# Fitting a minibinder to a basic patch on endonuclease III

A protein surface rich in arginine poses an awkward chemical problem. Each arginine offers a positive charge, hydrogen-bond donors and a stretch of hydrocarbon, so the partner facing it could reasonably be acidic, neutral and polar, or greasy. The site here was such a surface, on the DNA repair enzyme endonuclease III from Tissierellia, and the binder was a 65-residue minibinder. All the structures and binding effects described here were inferred by computation, and none was observed experimentally.

Target sequence: MQSMTRKEAHEIAQILKENYPDLEPFLHAKNPFESLVATILSAQTTDRQVNKVTPALFAAYPDPEALSRAGEEEVMDYIRSIGFFRTKARNIILTAQKLVGDFGGKVPNTMEELMSLPGVGRKTANVVLANSFGQASMPVDTHVFRVSNRLGLSKSKNPEECEQDLRKILEEESWNYFHLSIIQHGRDICSARSPKCEICPLRDHCRYLDSMKKEGPSC

Starting binder: MTREKIVKDVRKILVEFFRFYKGEGEEEMGREWIADYLEELPTEENRQEAMEIFEEIFAELKAQR

Structure prediction before any mutation:
């Protein structure tokens, strides 16, 4: 079976854009600092849960200098309702300290500099670059990974390879919006438990659905 | 929600996960893969039960690879 073509990948991206024409970044953030902290907090936690705690957190610590001086226990109290709050509290304080000490109190805009920050891996850095700096990037979370593999946009076994597959077959200009739209699709339709294949606008391009047709419908 | 249904749901999810994912961080990625499912469960008791079931099925399916 032939690999998916760039033309078909373009069609998928267009269908997603048509189905979701007005998406904004899912984590609420006013500036790059807020985006960075919110993205660190979002690891293994839903965007909805993070958005519940960040208003009070950012009111108390509006910039890197304020957060760099924060007490760990006080920060934990603001974010106690989200998973892994102890480690996350430590990491955002350490990250703020590094921003102040090494980056002049500003969030850096390169992959290498971002990944040097505590709690910031490649996925987190990609999200910040896309959402805060408008750089073309392809963050791969579990939604992107799952949906891309189901559709056949990627045959990768890990998020890093998935990112490279997507970069190869999608036009750079589409990466930032594709990332948002495929996540929303993964939440609304192409869920892990019970994908809603009957109403999926991508069913004509979907290798997951094709494999199920050979074994009988089970969606 | 019954334990039997949770077992079915988690097994279905993880069977697909192992079809796609191979490499370091499998357990962490697997947990992220079912995170939305866990949040959708109606009670904290169901979520704790699902986490125990996740560990059992994850280990079972990994051993079959």
């Amino acid at each position: 079976m032939q690999s998916m073509t760039r033309k078909e990948a373009h069609e998928i991206a267009q269908i997603l854009k048509e189905n979701y024409p007005d998406l904004e970044p899912f984590l609420h953030a006013k500036n790059p600092f807020e985006s960075l902290v919110a993205t660190i907090l979002s690891a293994q936690t839903t965007d909805r849960q993070v958005n519940k705690v960040t208003p009070a957190l950012f009111a108390a610590y509006p910039d890197p200098e304020a957060l760099s001086r924060a007490g760990e226990e006080e920060v934990m109290d603001y974010i106690r309702s989200i998973g892994f709050f102890r480690t996350k509290a430590r990491n955002i304080i350490l990250t703020a300290q590094k921003l102040v000490g090494d980056f002049g109190g500003k969030v850096p805009n390169t992959m290498e500099e971002l990944m040097s920050l505590p709690g910031v891996g490649r996925k987190t850095a990609n999200v910040v670059l896309a959402n805060s700096f408008g750089q073309a990037s392809m963050p791969v979370d579990t939604h992107v990974f799952r949906v891309s593999n189901r559709l056949g946009l990627s045959k990768s076994k890990n998020p890093e390879e998935c990112e490279q597959d997507l970069r190869k077959i999608l036009e750079e200009e589409s990466w930032n919006y594709f990332h948002l739209s495929i996540i929303q699709h993964g939440r609304d339709i192409c869920s892990a438990r019970s994908p809603k294949c009957e109403i999926c606008p991508l069913r004509d391009h979907c290798r997951y659905l094709d494999s199920m047709k050979k074994e009988g419908p089970s969606c | 929600m019954t334990r039997e249904k949770i077992v079915k749901d988690v097994r279905k999810i993880l069977v697909e996960f192992f079809r796609f994912y191979k490499g370091e961080g499998e357990e962490e990625m697997g947990r992220e893969w079912i995170a939305d499912y866990l949040e959708e469960l109606p009670t904290e008791e169901n979520r704790q039960e699902a986490m125990e079931i996740f560990e059992e099925i994850f280990a079972e399916l990994k051993a079959q690879r």

The modelled binder met the target with two helices and the loop between them. On helix 1, its Phe20 lay against the target's Phe145, Asn149 and Arg150, and its Ile13 against Ala192 and Arg193. The loop's Lys22 made a backbone-to-backbone hydrogen bond with the target's Lys157, while helix 2 presented Trp33 to the target's Phe145 and Arg146. Each mutant was built from the best design so far, the incumbent, and compared with it.

## The face of helix 2

E32H was predicted to impair binding. The binder's Glu32 had rested against the target's Gln44 and Thr142, and with histidine there, no reliable bound arrangement emerged. A stiff, mostly neutral ring may have suited this polar spot less well than a flexible acid, although the original contacts did not reveal whether shape or charge mattered more.

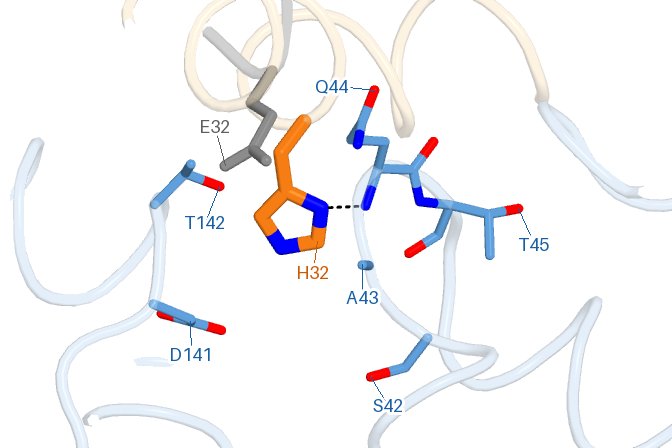
E32H is shown near the target's Gln44 and Thr142, with the old side chain gray, the new one orange and target residues blue. Dashes in these pictures mark polar contacts in a single prediction; the description keeps to bonds found in a majority of the models.

With Y37Q, the mutant came out behind in the prediction. The binder's Tyr37 had leaned on the target's Arg193, and the glutamine version could not be placed on the target with confidence. An aromatic ring gives arginine a broad surface to lie against, which a small amide probably could not match.

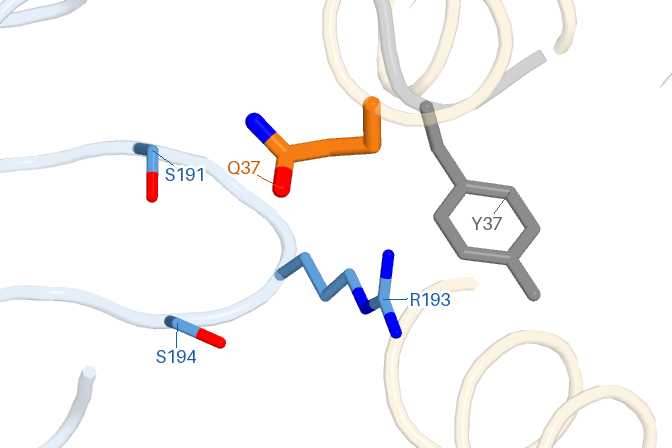
Y37Q is shown with the target's Ser191, Arg193 and Ser194.

The predicted effect of E39L was negative. Late in helix 2, the binder's Glu39 had touched and hydrogen-bonded to the target's Thr46 while forming a salt bridge with Arg48. Leucine could offer neither polar interaction, which plausibly explained why the modelled complex became uncertain.

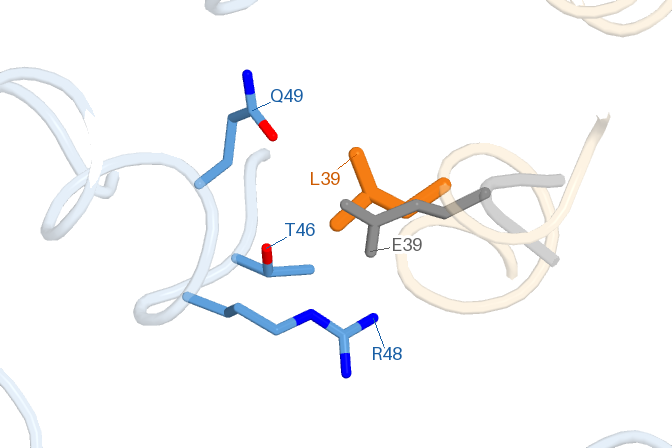
E39L is shown beside the target's Thr46, Arg48 and Gln49.

E28K made no appreciable difference to predicted binding, and the incumbent stayed. Near the start of helix 2, the binder's Glu28 had lain against the target's Gln44, and lysine did the same. Since the charge could be reversed, this contact seemed to need little more than a long side chain nearby.

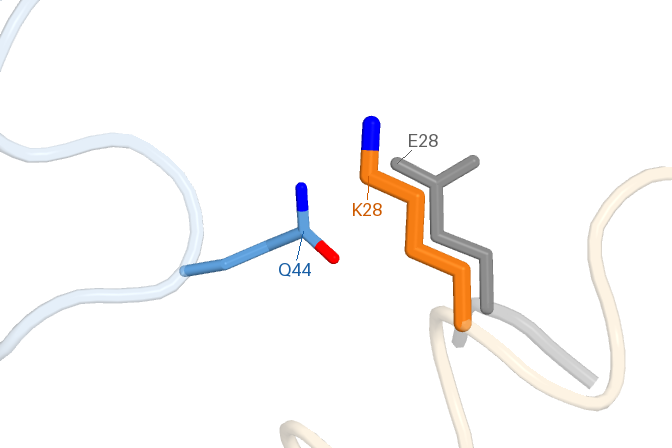
E28K is shown next to the target's Gln44.

## Acidic side chains on both helices

The double mutant E16F/E40Q underperformed by a wide margin in silico. The binder's Glu16, on helix 1, had formed a salt bridge with the target's Arg150, and its Glu40, on helix 2, had formed one with Arg193. Neither new residue could pair that way, and no trustworthy docking remained. Because the replacements came together, the damage could not be divided between them.

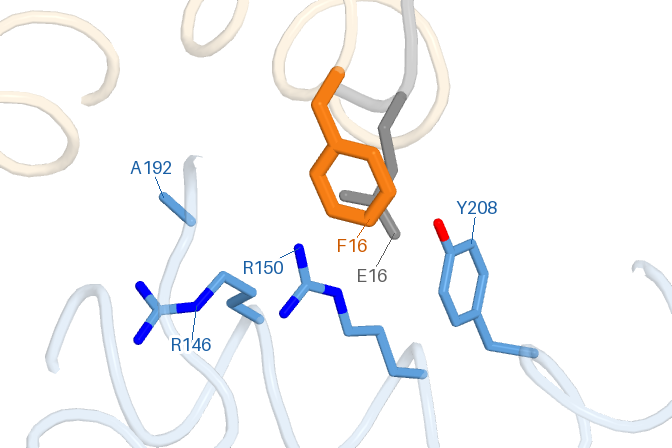
E16F is shown among the target's Arg146, Arg150, Ala192 and Tyr208.

E39D finished about level with the incumbent in the prediction and was not adopted. The shorter acid on the binder gave up the target's Thr46, but it kept the salt bridge to Arg48, nestled against that residue and hydrogen-bonded to Gln49. Set beside the leucine result, this suggested that an acid was useful here, with some freedom in its length and partners.

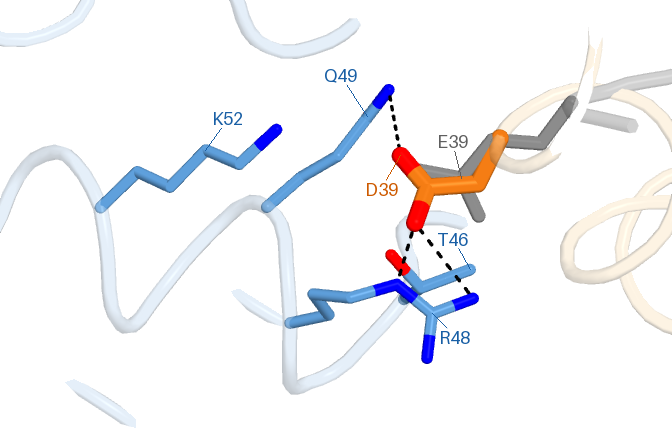
E39D is shown with the target's Thr46, Arg48, Gln49 and Lys52.

For E16Y, the predicted effect was negative. The binder again lost its salt bridge to the target's Arg150, and its placement again became doubtful, this time from a single replacement. Tyrosine both removed the charge and added a bulky ring, so this mutant alone could not show which was the trouble.

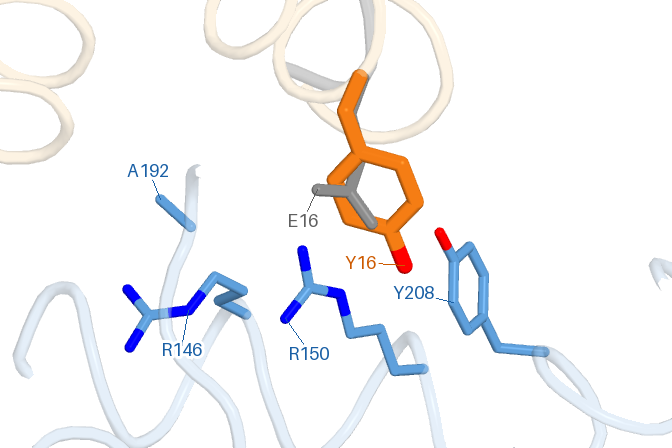
E16Y is shown with the target's Arg146, Arg150, Ala192 and Tyr208 around it.

M29T/E39S underperformed in silico. On helix 2, the binder's Met29 had reached the target's Thr142 and Pro159, while Glu39 had engaged Thr46 and Arg48. Both new side chains were shorter and less inclined to form a helix, and the mutant found no convincing position on the target. Losing the acid at 39 may have contributed, but the threonine's share remained unknown.

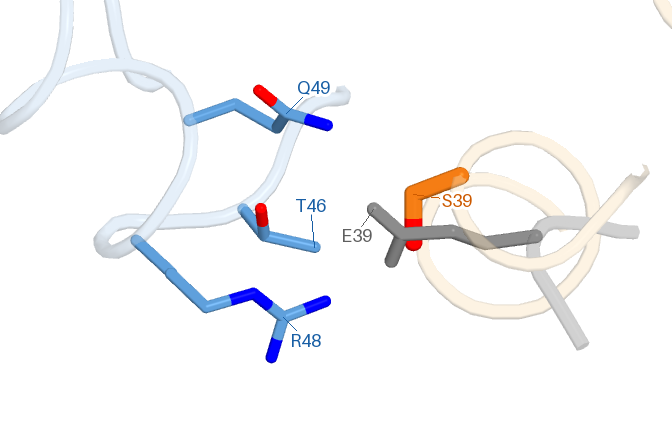
E39S is shown near the target's Thr46, Arg48 and Gln49.

D9W/E40Y was predicted to impair binding. The binder's Asp9, on helix 1, had touched the target's Arg193, the salt-bridge partner of Glu40. With aromatics at both positions, the complex could not be modelled dependably. Crowding or lost negative charge around that arginine could have been responsible, and neither replacement could be singled out.

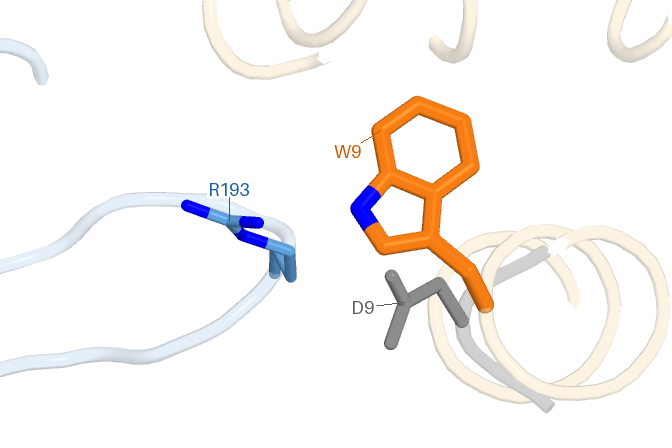
D9W is shown by the target's Arg193, with the mutant laid onto the earlier design's pose.

## The connecting loop and the middle of helix 2

Y21F/A35L came out far ahead in the prediction and became the incumbent. In the binder's loop, Phe21 kept the contacts that tyrosine had made with the target's Phe145, Asn158 and Pro159, so the hydroxyl appeared dispensable. On helix 2, Ala35 had made no consistent contact, whereas leucine reached the target's Gln44 and Thr45. That added surface was an appealing explanation, but a less polar ring beside Phe145 and Pro159 might also have helped, and neither replacement was tested alone.

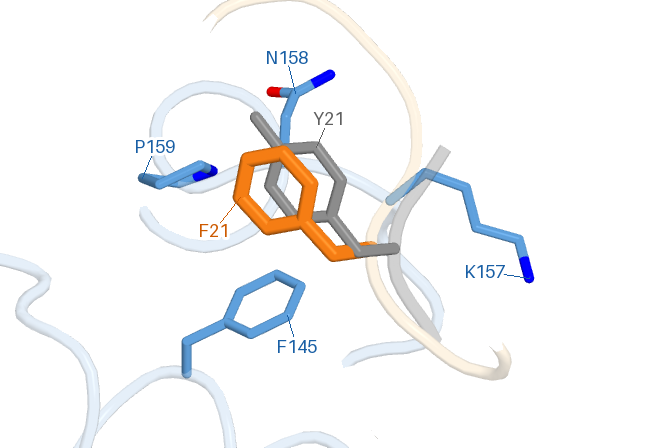
Y21F is shown with the target's Phe145, Lys157, Asn158 and Pro159.

## Helix 1 opposite the target's Arg150 and Arg193

E16Q was predicted to improve binding and was carried forward. The binder traded its salt bridge with the target's Arg150 for hydrogen bonds to both Arg150 and Tyr208. Elsewhere, the binder's Arg19 settled against Tyr208 and its Trp33 against Ala192, while its Lys12 lost a hydrogen bond to the backbone of Arg193 and instead rested against that residue.

Charge at position 16 was therefore not essential, at least in this background. The earlier aromatics had more likely been too bulky or poorly shaped for hydrogen bonding, whereas glutamine kept glutamate's reach and could both donate and accept.

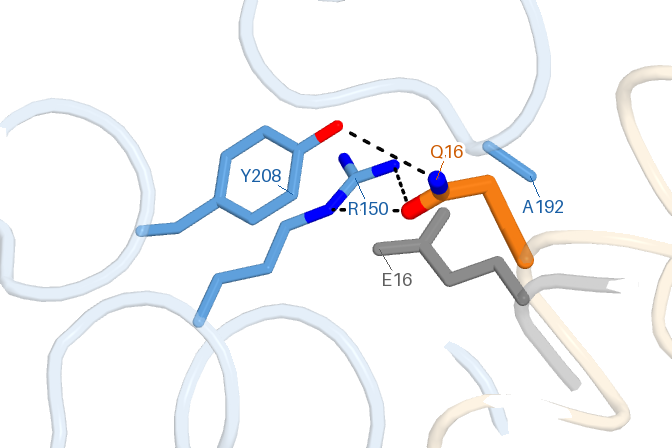
E16Q is shown among the target's Arg150, Ala192 and Tyr208.

The predicted effect of D9L was strongly negative. In the incumbent, the binder's Asp9 not only touched the target's Arg193 but also formed a salt bridge with it. Leucine, fairly similar in size but uncharged, left the binding mode unresolved. This pointed to the carboxylate as the valuable feature, consistent with the earlier double mutant that had put tryptophan here.

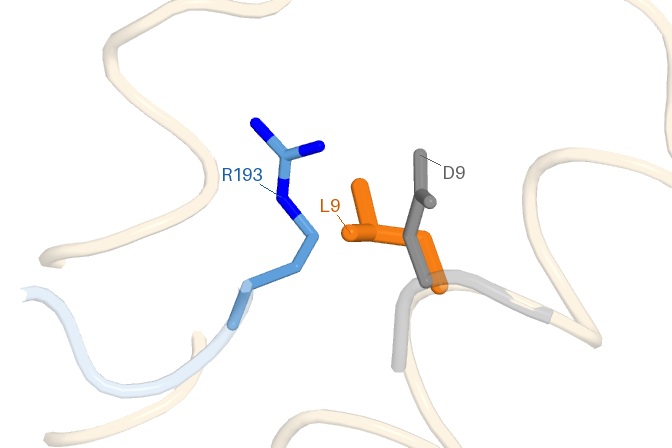
D9L is shown beside the target's Arg193, with the mutant overlaid on the earlier design's pose.

## Side-chain reach along helix 2 and the loop

D36E outperformed the incumbent in silico and took its place. The binder's Asp36 had hydrogen-bonded to the target's His143, and glutamate kept that bond while adding a salt bridge to Arg187. The extra methylene apparently brought the same charge within range of another partner. Glutamate's greater preference for helices may have helped as well.

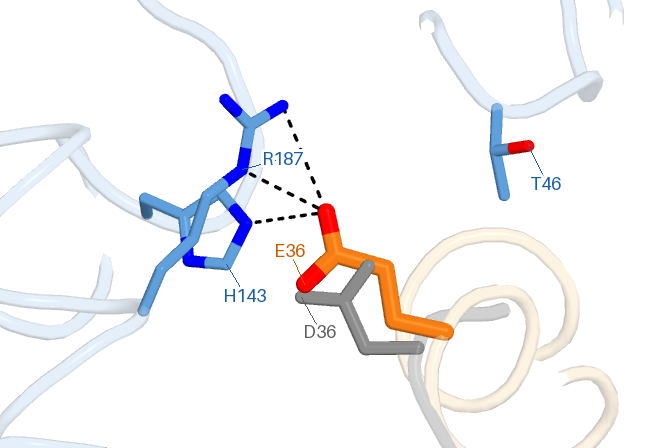
D36E is shown with the target's Thr46, His143 and Arg187.

F21D came out behind in the prediction. The binder's loop phenylalanine had covered the target's Phe145, Asn158 and Pro159, but aspartate only grazed Phe145 and Lys157. Although the site as a whole was basic, this patch seemed to suit a ring, as both tyrosine and phenylalanine had provided, better than a short acid.

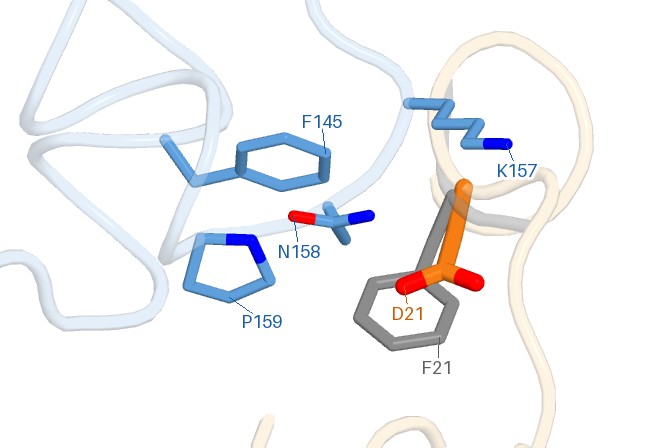
F21D is shown near the target's Phe145, Lys157, Asn158 and Pro159.

E40V was predicted to impair binding severely. The salt bridge from the binder's Glu40 to the target's Arg193 disappeared, and valine made no lasting contact in exchange. Valine is also a poor helix former, but the unfavorable double mutants with glutamine or tyrosine here had lacked the same acid, making lost charge a plausible common cause.

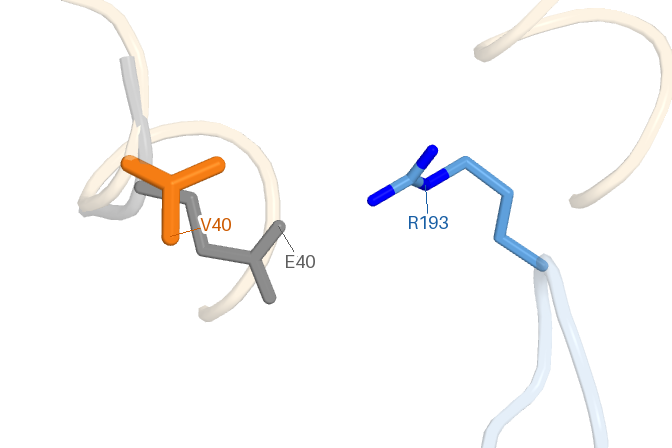
E40V is shown opposite the target's Arg193.

L35M underperformed in silico and was not kept. The binder's Leu35 had spanned the target's Gln44 and Thr45, whereas methionine held on to Gln44 only. Branched leucine probably filled this spot better than a slender, flexible chain, which supported a role for Leu35 without establishing its share of the earlier gain.

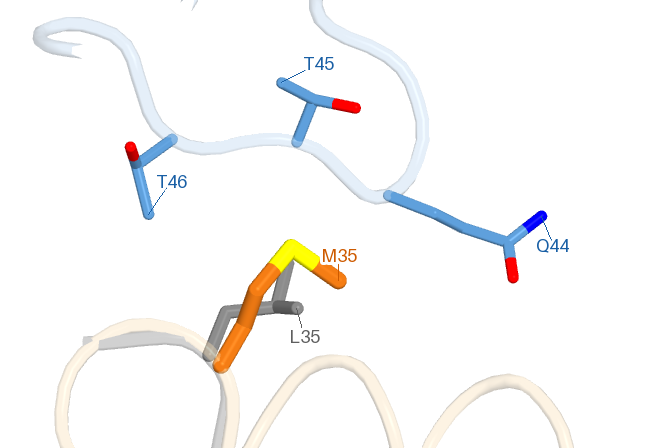
L35M is shown with the target's Gln44, Thr45 and Thr46.

## The whole interface

The best design carried E16Q/Y21F/A35L/D36E. It came out far ahead of the starting binder in the prediction, and its interface was modelled with confidence.

Final binder: MTREKIVKDVRKILVQFFRFFKGEGEEEMGREWILEYLEELPTEENRQEAMEIFEEIFAELKAQR

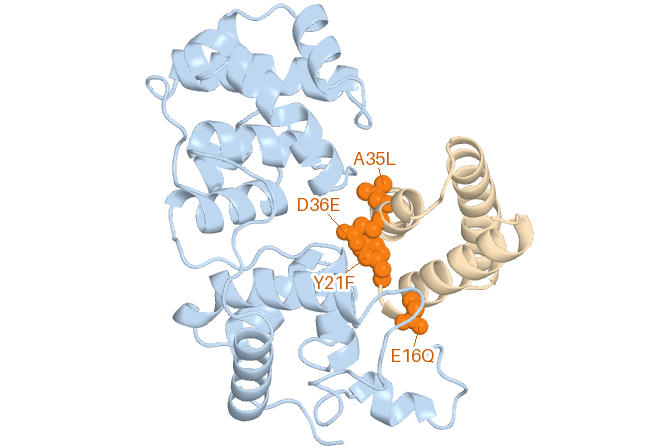
The final complex is shown with the target pale blue, the binder pale orange and the side chains that differ from the start as orange spheres.

Overall, the predictions favored surrounding the target's Arg193 with acids at binder positions 9 and 40 and an aromatic ring at 37. They preferred a long acid at 36 to reach both His143 and Arg187, glutamate over histidine at 32, and either acid at 39. Opposite the target's Arg150 and Tyr208, neutral glutamine at 16 was the best residue tried.

Nonpolar contact was favored in particular places: a ring at binder position 21 against the target's Phe145 and Pro159, and leucine at 35 against Gln44 and Thr45. The binder's Ile13, Phe20 and Trp33 also held their contacts in the final model, though they were never varied, while position 28 tolerated either charge. The changes to avoid, by these predictions, were hydrophobic replacements for the acids at 9, 39 and 40, aromatic bulk at 16, and small polar side chains in place of the rings at 21 and 37.